# Fitting a Helical Minibinder to FliJ

The target was the flagellar protein FliJ from Xanthomonadaceae.

Target sequence: MTRSERLDPLLRVVQQRQDDAARQLAERDRAQAEQEARLEALRQYAEEYSAAPAGDATIAPALLANRIAFRAKLDAAVAQQTRVVDSVRQQTEVERVRLMLASRDTKVLEKLAASYRAEEAKVVEQRSQRELDDIGARRARGAKAKQEDVDA

Starting binder sequence: MSKLKRKWVTLQTAASVMATHETPPDDPEARERLYREYMRLQKKMFMEENGLTEEDVAEIAAL

The two are predicted to dock like this:
């Protein structure tokens, strides 16, 4: 078994780890985008809800009290969703670093395996060239020996 | 998408997020009940602010 063939099981392991990290990052990117969209929807609704129906129009006191209570709940939801988005952004960055490191590990082993294959191919090529040289020399001696028999 | 349709989708998303924040993650029936209560309130305000009838909202939701 060649040195390059001995690496094959390890290459499969690190390639699988890289593929797994890529899937995890893609999942985290999707989750982050979803949470960011939720935050944007909350912010947009909070802005629209703050606007009185005709700008600064006078509002009945009972209707105003209901709006103030609901607004407090909406502000709390915006604050909570902001914390959720910050958390998922950090989780995504952790997974991005993990993929970067897994990709580095794969590249290191791929370069080593390529180096071993190049060395092994050189050895095979050198042996093949020596064998061709040997065949040519034997044919030249055989032809010379045949010539000497005829002269005799 | 119309301006009213975008506002309707935004209010649905807001109700969903608020309901999710305020209920346990393992109780989907509580979340659905709270979502419907938030939608009831927000729909009423949406109709008042835009001069809409129940029929108008049903048409907007169907788009």
């Amino acid at each position: 078994m060649t040195r390059s063939e001995r690496l094959d099981p390890l290459l499969r392991v690190v390639q699988q780890r890289q593929d797994d990290a890529a899937r995890q990052l893609a999942e985290r990117d999707r989750a982050q985008a979803e949470q960011e969209a939720r935050l944007e929807a909350l912010r947009q609704y909070a802005e629209e809800y703050s606007a009185a129906p005709a700008g600064d129009a006078t509002i009945a006191p009972a209707l105003l009290a209901n709006r103030i209570a609901f607004r407090a709940k909406l502000d709390a939801a915006v604050a909570q969703q902001t914390r959720v988005v910050d958390s998922v952004r950090q989780q995504t960055e952790v997974e991005r670093v993990r993929l970067m490191l897994a990709s580095r590990d794969t590249k290191v082993l791929e370069k080593l395996a390529a180096s071993y294959r190049a060395e092994e191919a050189k050895v095979v090529e050198q042996r093949s060239q020596r064998e061709l040289d040997d065949i040519g020399a034997r044919r030249a001696r055989g032809a010379k020996a045949k010539q000497e028999d005829v002269d005799a | 998408m119309s301006k009213l349709k975008r506002k309707w989708v935004t209010l649905q998303t807001a109700a969903s997020v608020m309901a999710t924040h305020e209920t346990p993650p393992d109780d989907p029936e509580a979340r659905e009940r709270l979502y419907r209560e938030y939608m009831r309130l927000q729909k009423k305000m949406f109709m008042e602010e835009n001069g809409l009838t129940e029929e108008d909202v049903a048409e907007i939701a169907a788009l």

All structures, and all verdicts on whether binding rose, fell or held steady, were computed rather than measured.

## The first helix and its neighbors

The first variant was K7→I + E49→A. On the binder's first helix, K7 rested against target E48, while E49 on its second helix had no lasting contact with FliJ. The resulting design was predicted to be a looser binder than the starting sequence, which remained the incumbent, the best design so far.

I7 still touched target E48, but binder H21 no longer lay against target Q81. Removing a positive charge beside a glutamate may have been costly, although the effects of the two replacements could not be separated.

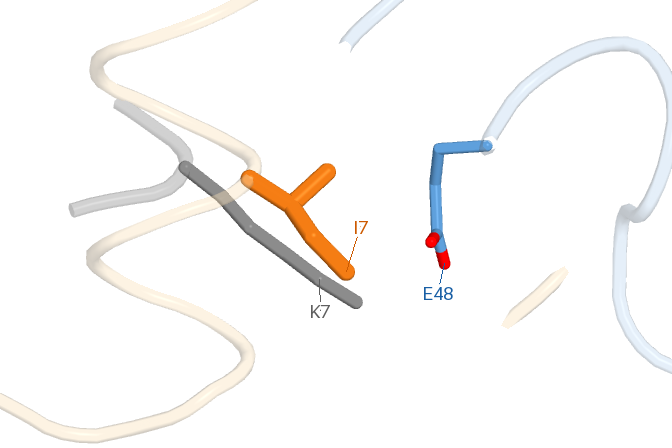
K7→I beside target E48, with the old side chain in gray, the new one in orange and target residues in blue. Only one of the repeated predictions is pictured each time, with dashes for its possible hydrogen bonds; some don't hold up in repeat predictions, and the text doesn't count them.

V17→T altered a first-helix valine that sat against target R38 and L42. This variant gained predicted affinity and became the incumbent. T17 kept those neighbors and also reached target Q81. Threonine has nearly the shape of valine, with a hydroxyl in place of a methyl group, which probably suited a site bordered by both greasy and polar side chains.

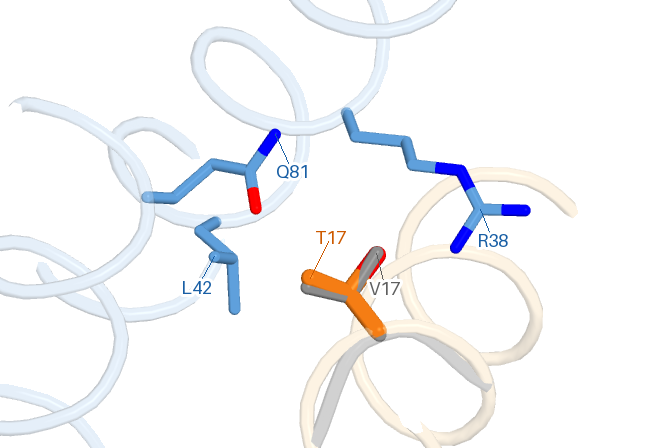
V17→T among target R38, L42 and Q81.

T17→D + Q42→I changed that new threonine along with second-helix Q42, which hydrogen-bonded to target Y45 and lay against both it and F70. When introduced into the binder, the pair severely impaired modeled binding. No reliable bound arrangement emerged, so new contacts could not be read. Aspartate might seem a natural partner for target R38, but pressing a charge against L42 may have outweighed any attraction. The branched isoleucine could also have contributed.

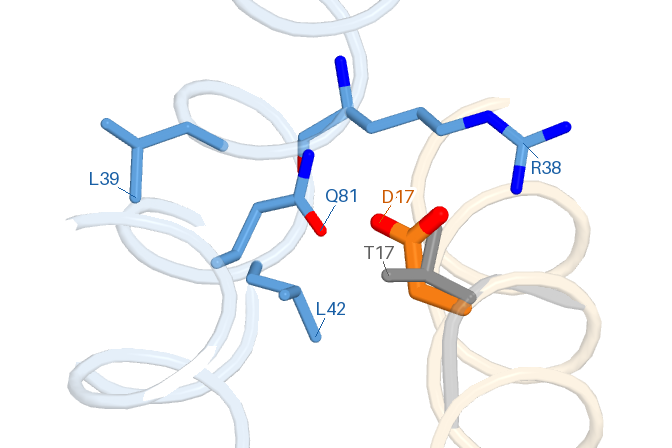
T17→D, superimposed on the incumbent's pose, with target R38, L39, L42 and Q81.

In A14→L + T17→Y, two first-helix residues grew: A14, which touched target Y45, and T17, which met target R38, L42 and Q81. This yielded a binder expected to grip FliJ far less firmly than the incumbent. Its placement on the target was uncertain. Small side chains let helices approach closely, so crowding by either replacement was a plausible cause.

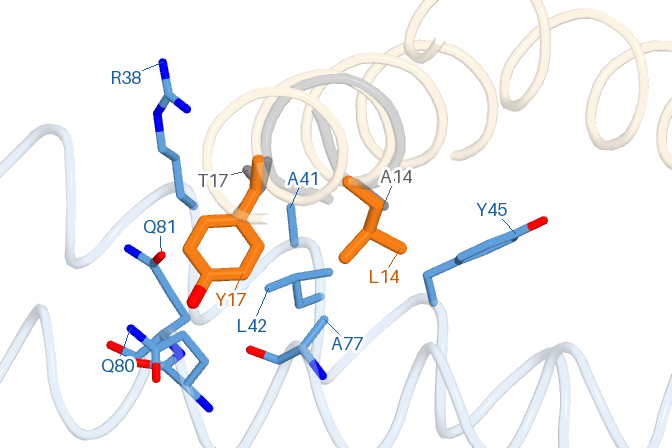
A14→L + T17→Y, laid onto the incumbent's pose, near target R38, A41, L42, Y45 and Q81.

## Facing target F70 to Q81

M18→S shortened a first-helix methionine that nestled among target F70, K73 and L74. Modeling suggested that this greatly loosened binding, and it gave no dependable complex. Since this was a lone replacement, the loss could be assigned to position 18. Serine was probably too short and polar to cover the nonpolar surface that methionine had occupied.

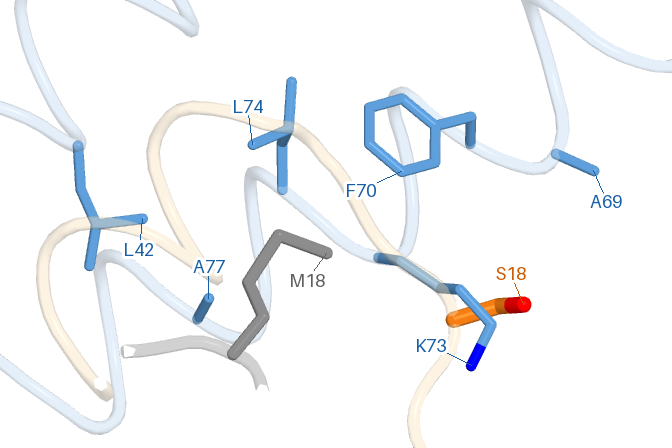
M18→S, overlaid on the incumbent's pose, with target residues including F70, K73 and L74.

About one turn farther along, H21→N replaced a histidine that touched target A77, Q80 and Q81 and hydrogen-bonded to Q81. In this variant, the predicted association with FliJ was much weaker than in the incumbent.

N21 retained the hydrogen bond and the contact with Q80, but no longer fitted against A77 or Q81. Binder M18 picked up target L42, which did not make up the difference. The result suggested that covering surface mattered more at position 21 than the hydrogen bond did.

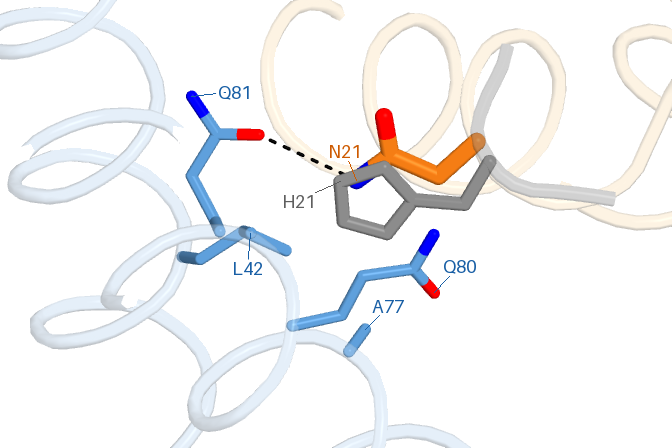
H21→N with target L42, A77, Q80 and Q81.

Next came K7→F + M18→V, affecting the lysine beside target E48 and the methionine against target F70, K73 and L74. The result was computed to be a far looser binder than the incumbent, with no well-defined position on FliJ. Valine is hydrophobic, but it is short and branches near the backbone, so it may have lacked methionine's reach. The phenylalanine could have shared the blame.

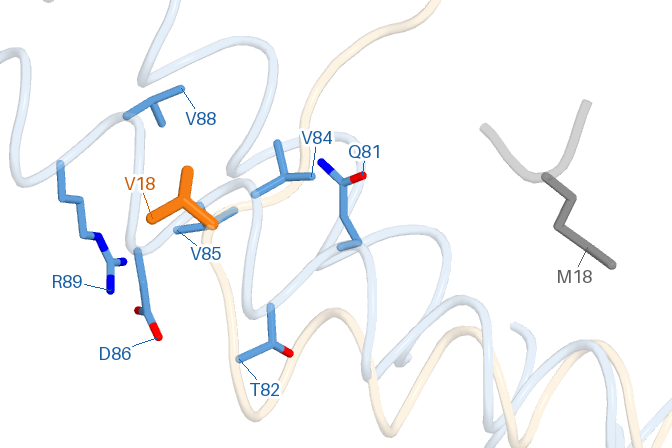
M18→V, superimposed on the incumbent's pose, in a view including target Q81, V84, V85 and V88.

M18→Y offered the same target patch of F70, K73 and L74 an aromatic ring. The variant lost a great deal of predicted affinity, and its contacts could not be trusted. Together with the serine result, this suggested that the site needed a particular fit: a rigid ring probably could not settle where a slender, flexible chain had.

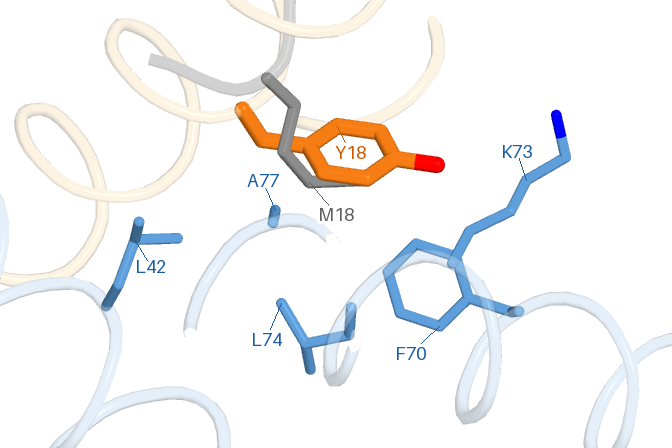
M18→Y among target L42, F70, K73, L74 and A77.

T10→I + M18→E paired another replacement of that methionine with one at binder T10, which lay against target A41, Q44 and Y45. Once introduced, the two sharply impaired computed binding and left no credible docking arrangement. Glutamate has roughly methionine's length and might have paired with target K73, but burying its charge beside F70 and L74 was probably unfavorable. The isoleucine's own effect remained unknown, and the incumbent still carried only V17→T.

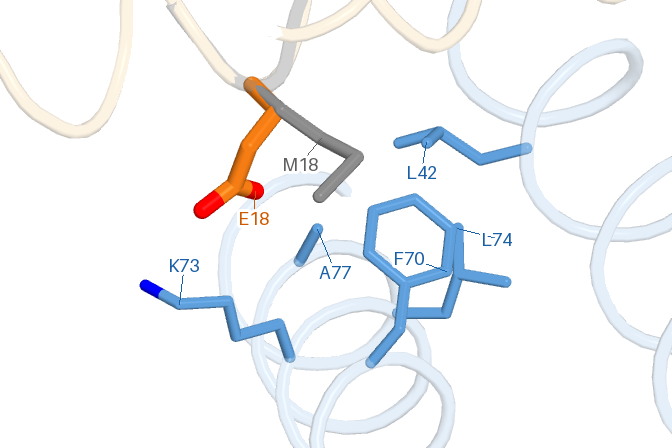
M18→E, laid onto the incumbent's pose, with target L42, F70, K73, L74 and A77.

## The second helix near target Y49 and A52

M45→N + E49→L changed neighboring turns of the binder's second helix. In the incumbent, M45 leaned on target Y49 and R67, and E49 formed a salt bridge with R67. The pair yielded a binder predicted to hold FliJ more firmly, and both replacements were carried forward.

N45 only grazed target Y45 and Y49, whereas L49 settled against A52 in a target loop. Elsewhere, binder M18 gained target L42 and binder T10 lost target Y45. The new nonpolar contact at the loop may have more than repaid the lost salt bridge, but neither replacement was tested alone.

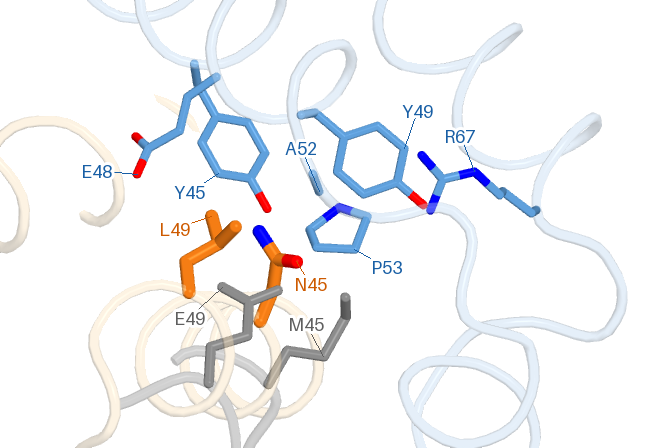
M45→N + E49→L with target Y45, E48, Y49, A52, P53 and R67.

## Around target Y45 and A77

L11→E + H21→Y replaced the first-helix leucine on target Y45 and the histidine on target A77, Q80 and Q81. The calculations suggested much looser binding than in the incumbent, without settling on a convincing complex. Glutamate may have spoiled a nonpolar contact with the Y45 ring, tyrosine may have been too large for position 21, or both.

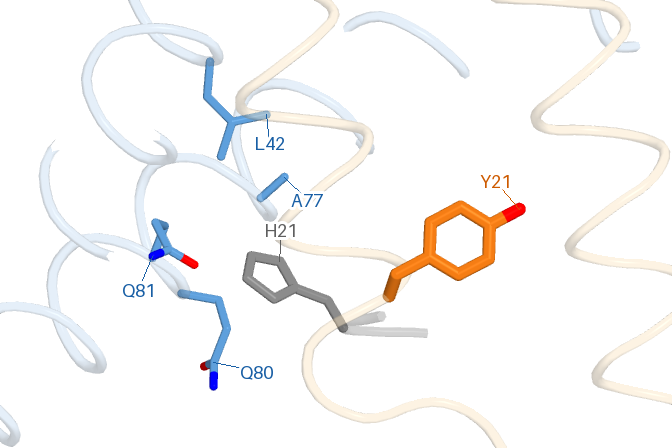
H21→Y, overlaid on the incumbent's pose, with target L42, A77, Q80 and Q81.

H21→L + Q42→M changed the same histidine together with binder Q42, which by then touched only target Y45. In this variant, the modeled association was stronger, and it became the new incumbent.

L21 lay against target A77 and Q80 with no hydrogen bond to Q81, while M42 spanned target Y45 and F70. Leucine thus kept the A77 contact that asparagine had lost, consistent with nonpolar fit counting for more than hydrogen bonding there. Methionine also suits aromatic neighbors, so either replacement could have supplied the gain.

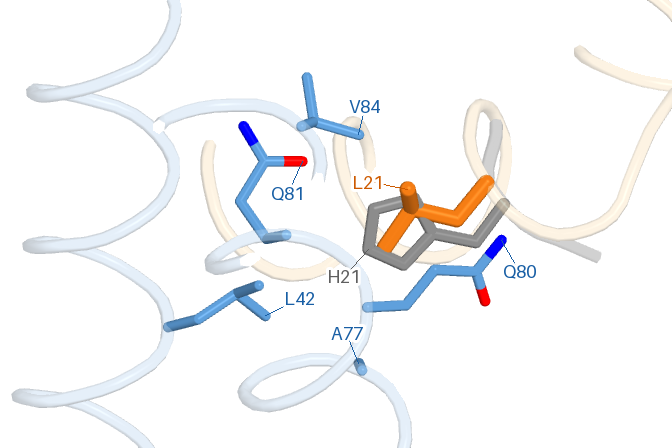
H21→L with target L42, A77, Q80, Q81 and V84.

## The rim and the adjoining core

N50→Y placed a ring at a second-helix position that had no persistent contact with the target. The resulting design was predicted to be about as tight a binder as the incumbent and was not kept. Y50 hydrogen-bonded to target E48, and binder K7 formed a salt bridge with the same residue. Polar interactions at an interface's edge compete with water, which may explain why these brought no clear benefit.

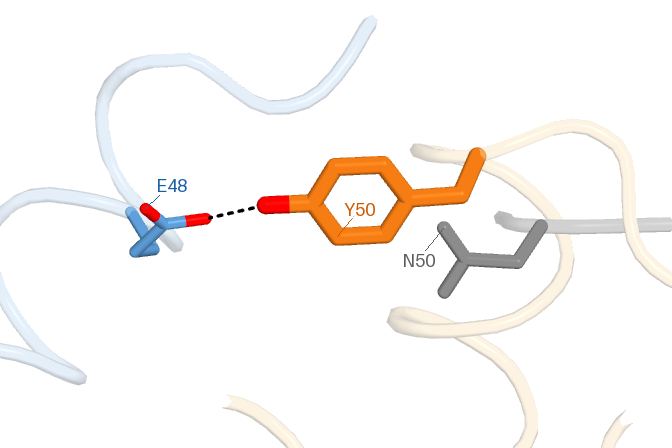
N50→Y beside target E48.

L11→I + E22→D involved the leucine against target Y45 and a first-helix glutamate that formed a salt bridge with target K73. The variant roughly kept its predicted affinity, and the incumbent stayed. I11 still met Y45 and D22 still paired with K73, although binder A14 lost its contact with Y45. Preserving the chemical character of each position was apparently enough.

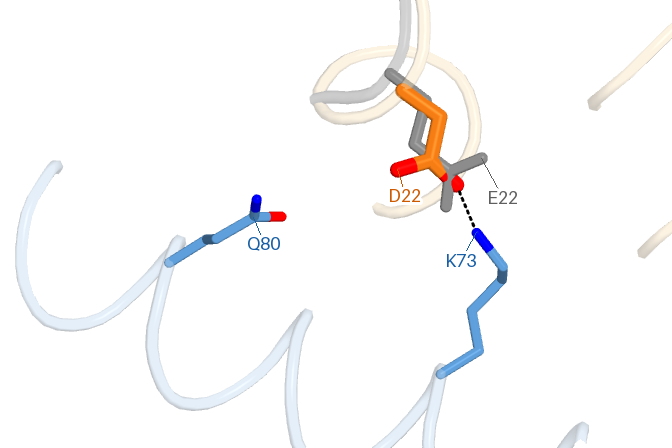
E22→D with target K73 and Q80.

L11→A + Y38→R altered that leucine again, along with a second-helix tyrosine resting on target F70 and K73. Introduced together, they were predicted to impair binding heavily, and the binder could not be placed with confidence. Alanine probably covered less of target Y45, while arginine removed an aromatic partner for F70 and brought positive charge toward K73. Either could have accounted for the loss.

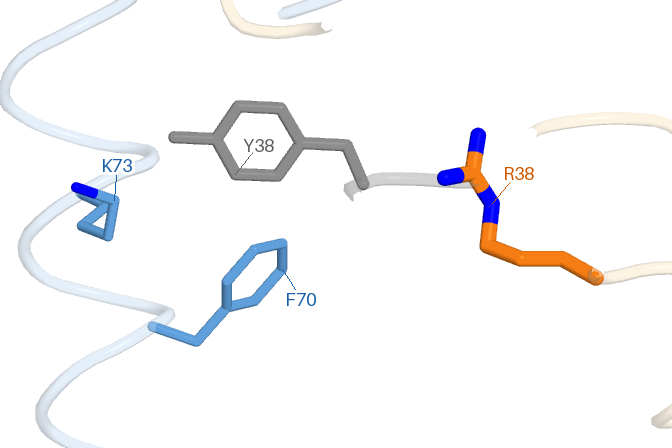
Y38→R, superimposed on the incumbent's pose, with target F70 and K73.

T13→M + E22→Q lengthened a first-helix residue touching target R38 and A41 and neutralized the glutamate paired with target K73. This yielded a binder expected to grip about as firmly as the incumbent, so neither replacement was adopted.

M13 additionally reached target A37, Q22 hydrogen-bonded to the backbone of K73, and binder L21 gained target Q81. The salt bridge may have been dispensable, or the added contacts may have offset its loss.

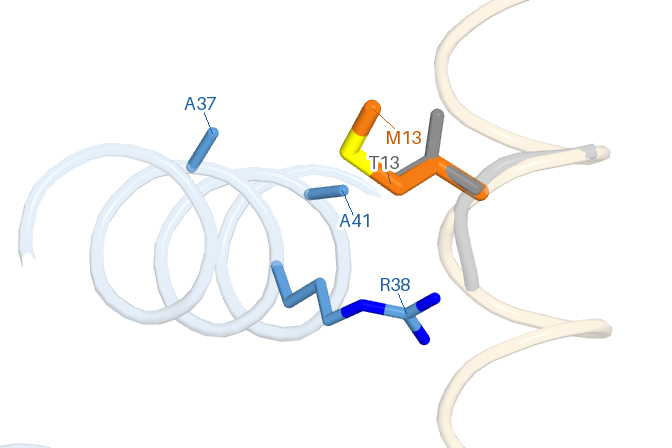
T13→M with target A37, R38 and A41.

A14→E + L21→Y replaced the alanine now tucked against target L42 and Y45 and the leucine on target A77 and Q80. Modeling suggested that the pair loosened binding drastically, and no trustworthy contacts emerged. A charged, larger residue at 14 and a bulky ring at 21 could each have disrupted the fit. That reading agreed with the earlier variants containing A14→L or H21→Y, although none of these replacements was isolated.

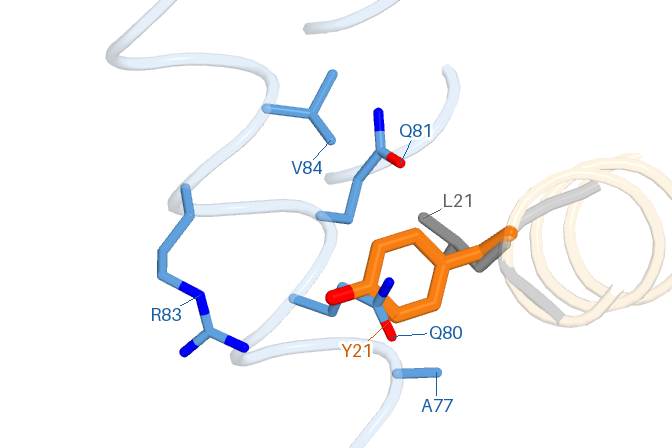
L21→Y, laid onto the incumbent's pose, with target A77, Q80, Q81, R83 and V84.

## The whole interface

The best design overall carried V17→T + H21→L + Q42→M + M45→N + E49→L. It was predicted to bind far better than the starting sequence, and its interface was modeled with confidence.

Final binder sequence: MSKLKRKWVTLQTAASTMATLETPPDDPEARERLYREYMRLMKKNFMELNGLTEEDVAEIAAL

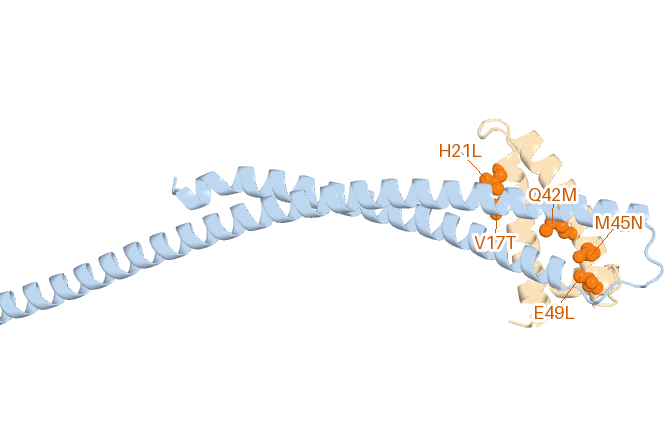
The final complex, with the target in pale blue, the binder in pale orange and side chains that differ from the start as orange spheres.

The predictions favored a closely fitted, largely nonpolar binding face. The clearest preferences were a flexible methionine at binder position 18, against target L42, F70, K73 and L74, and a small threonine at 17, which in the final model hydrogen-bonded to target R38. Two further sets of binder residues were favored as pairs: L21 with M42, covering target A77, Q80, Y45 and F70, and N45 with L49, meeting target Y49 and A52.

Less direct evidence supported keeping a leucine-sized hydrophobic residue at binder position 11, alanine at 14 and an aromatic ring at 38. Positions 13, 22 and 50 tolerated the alternatives tried. The predictions argued against shrinking or stiffening M18 and against asparagine at 21. From paired replacements, they also cautioned against tyrosine at 21, extra bulk at 14 or 17, and new charges facing FliJ's nonpolar surface.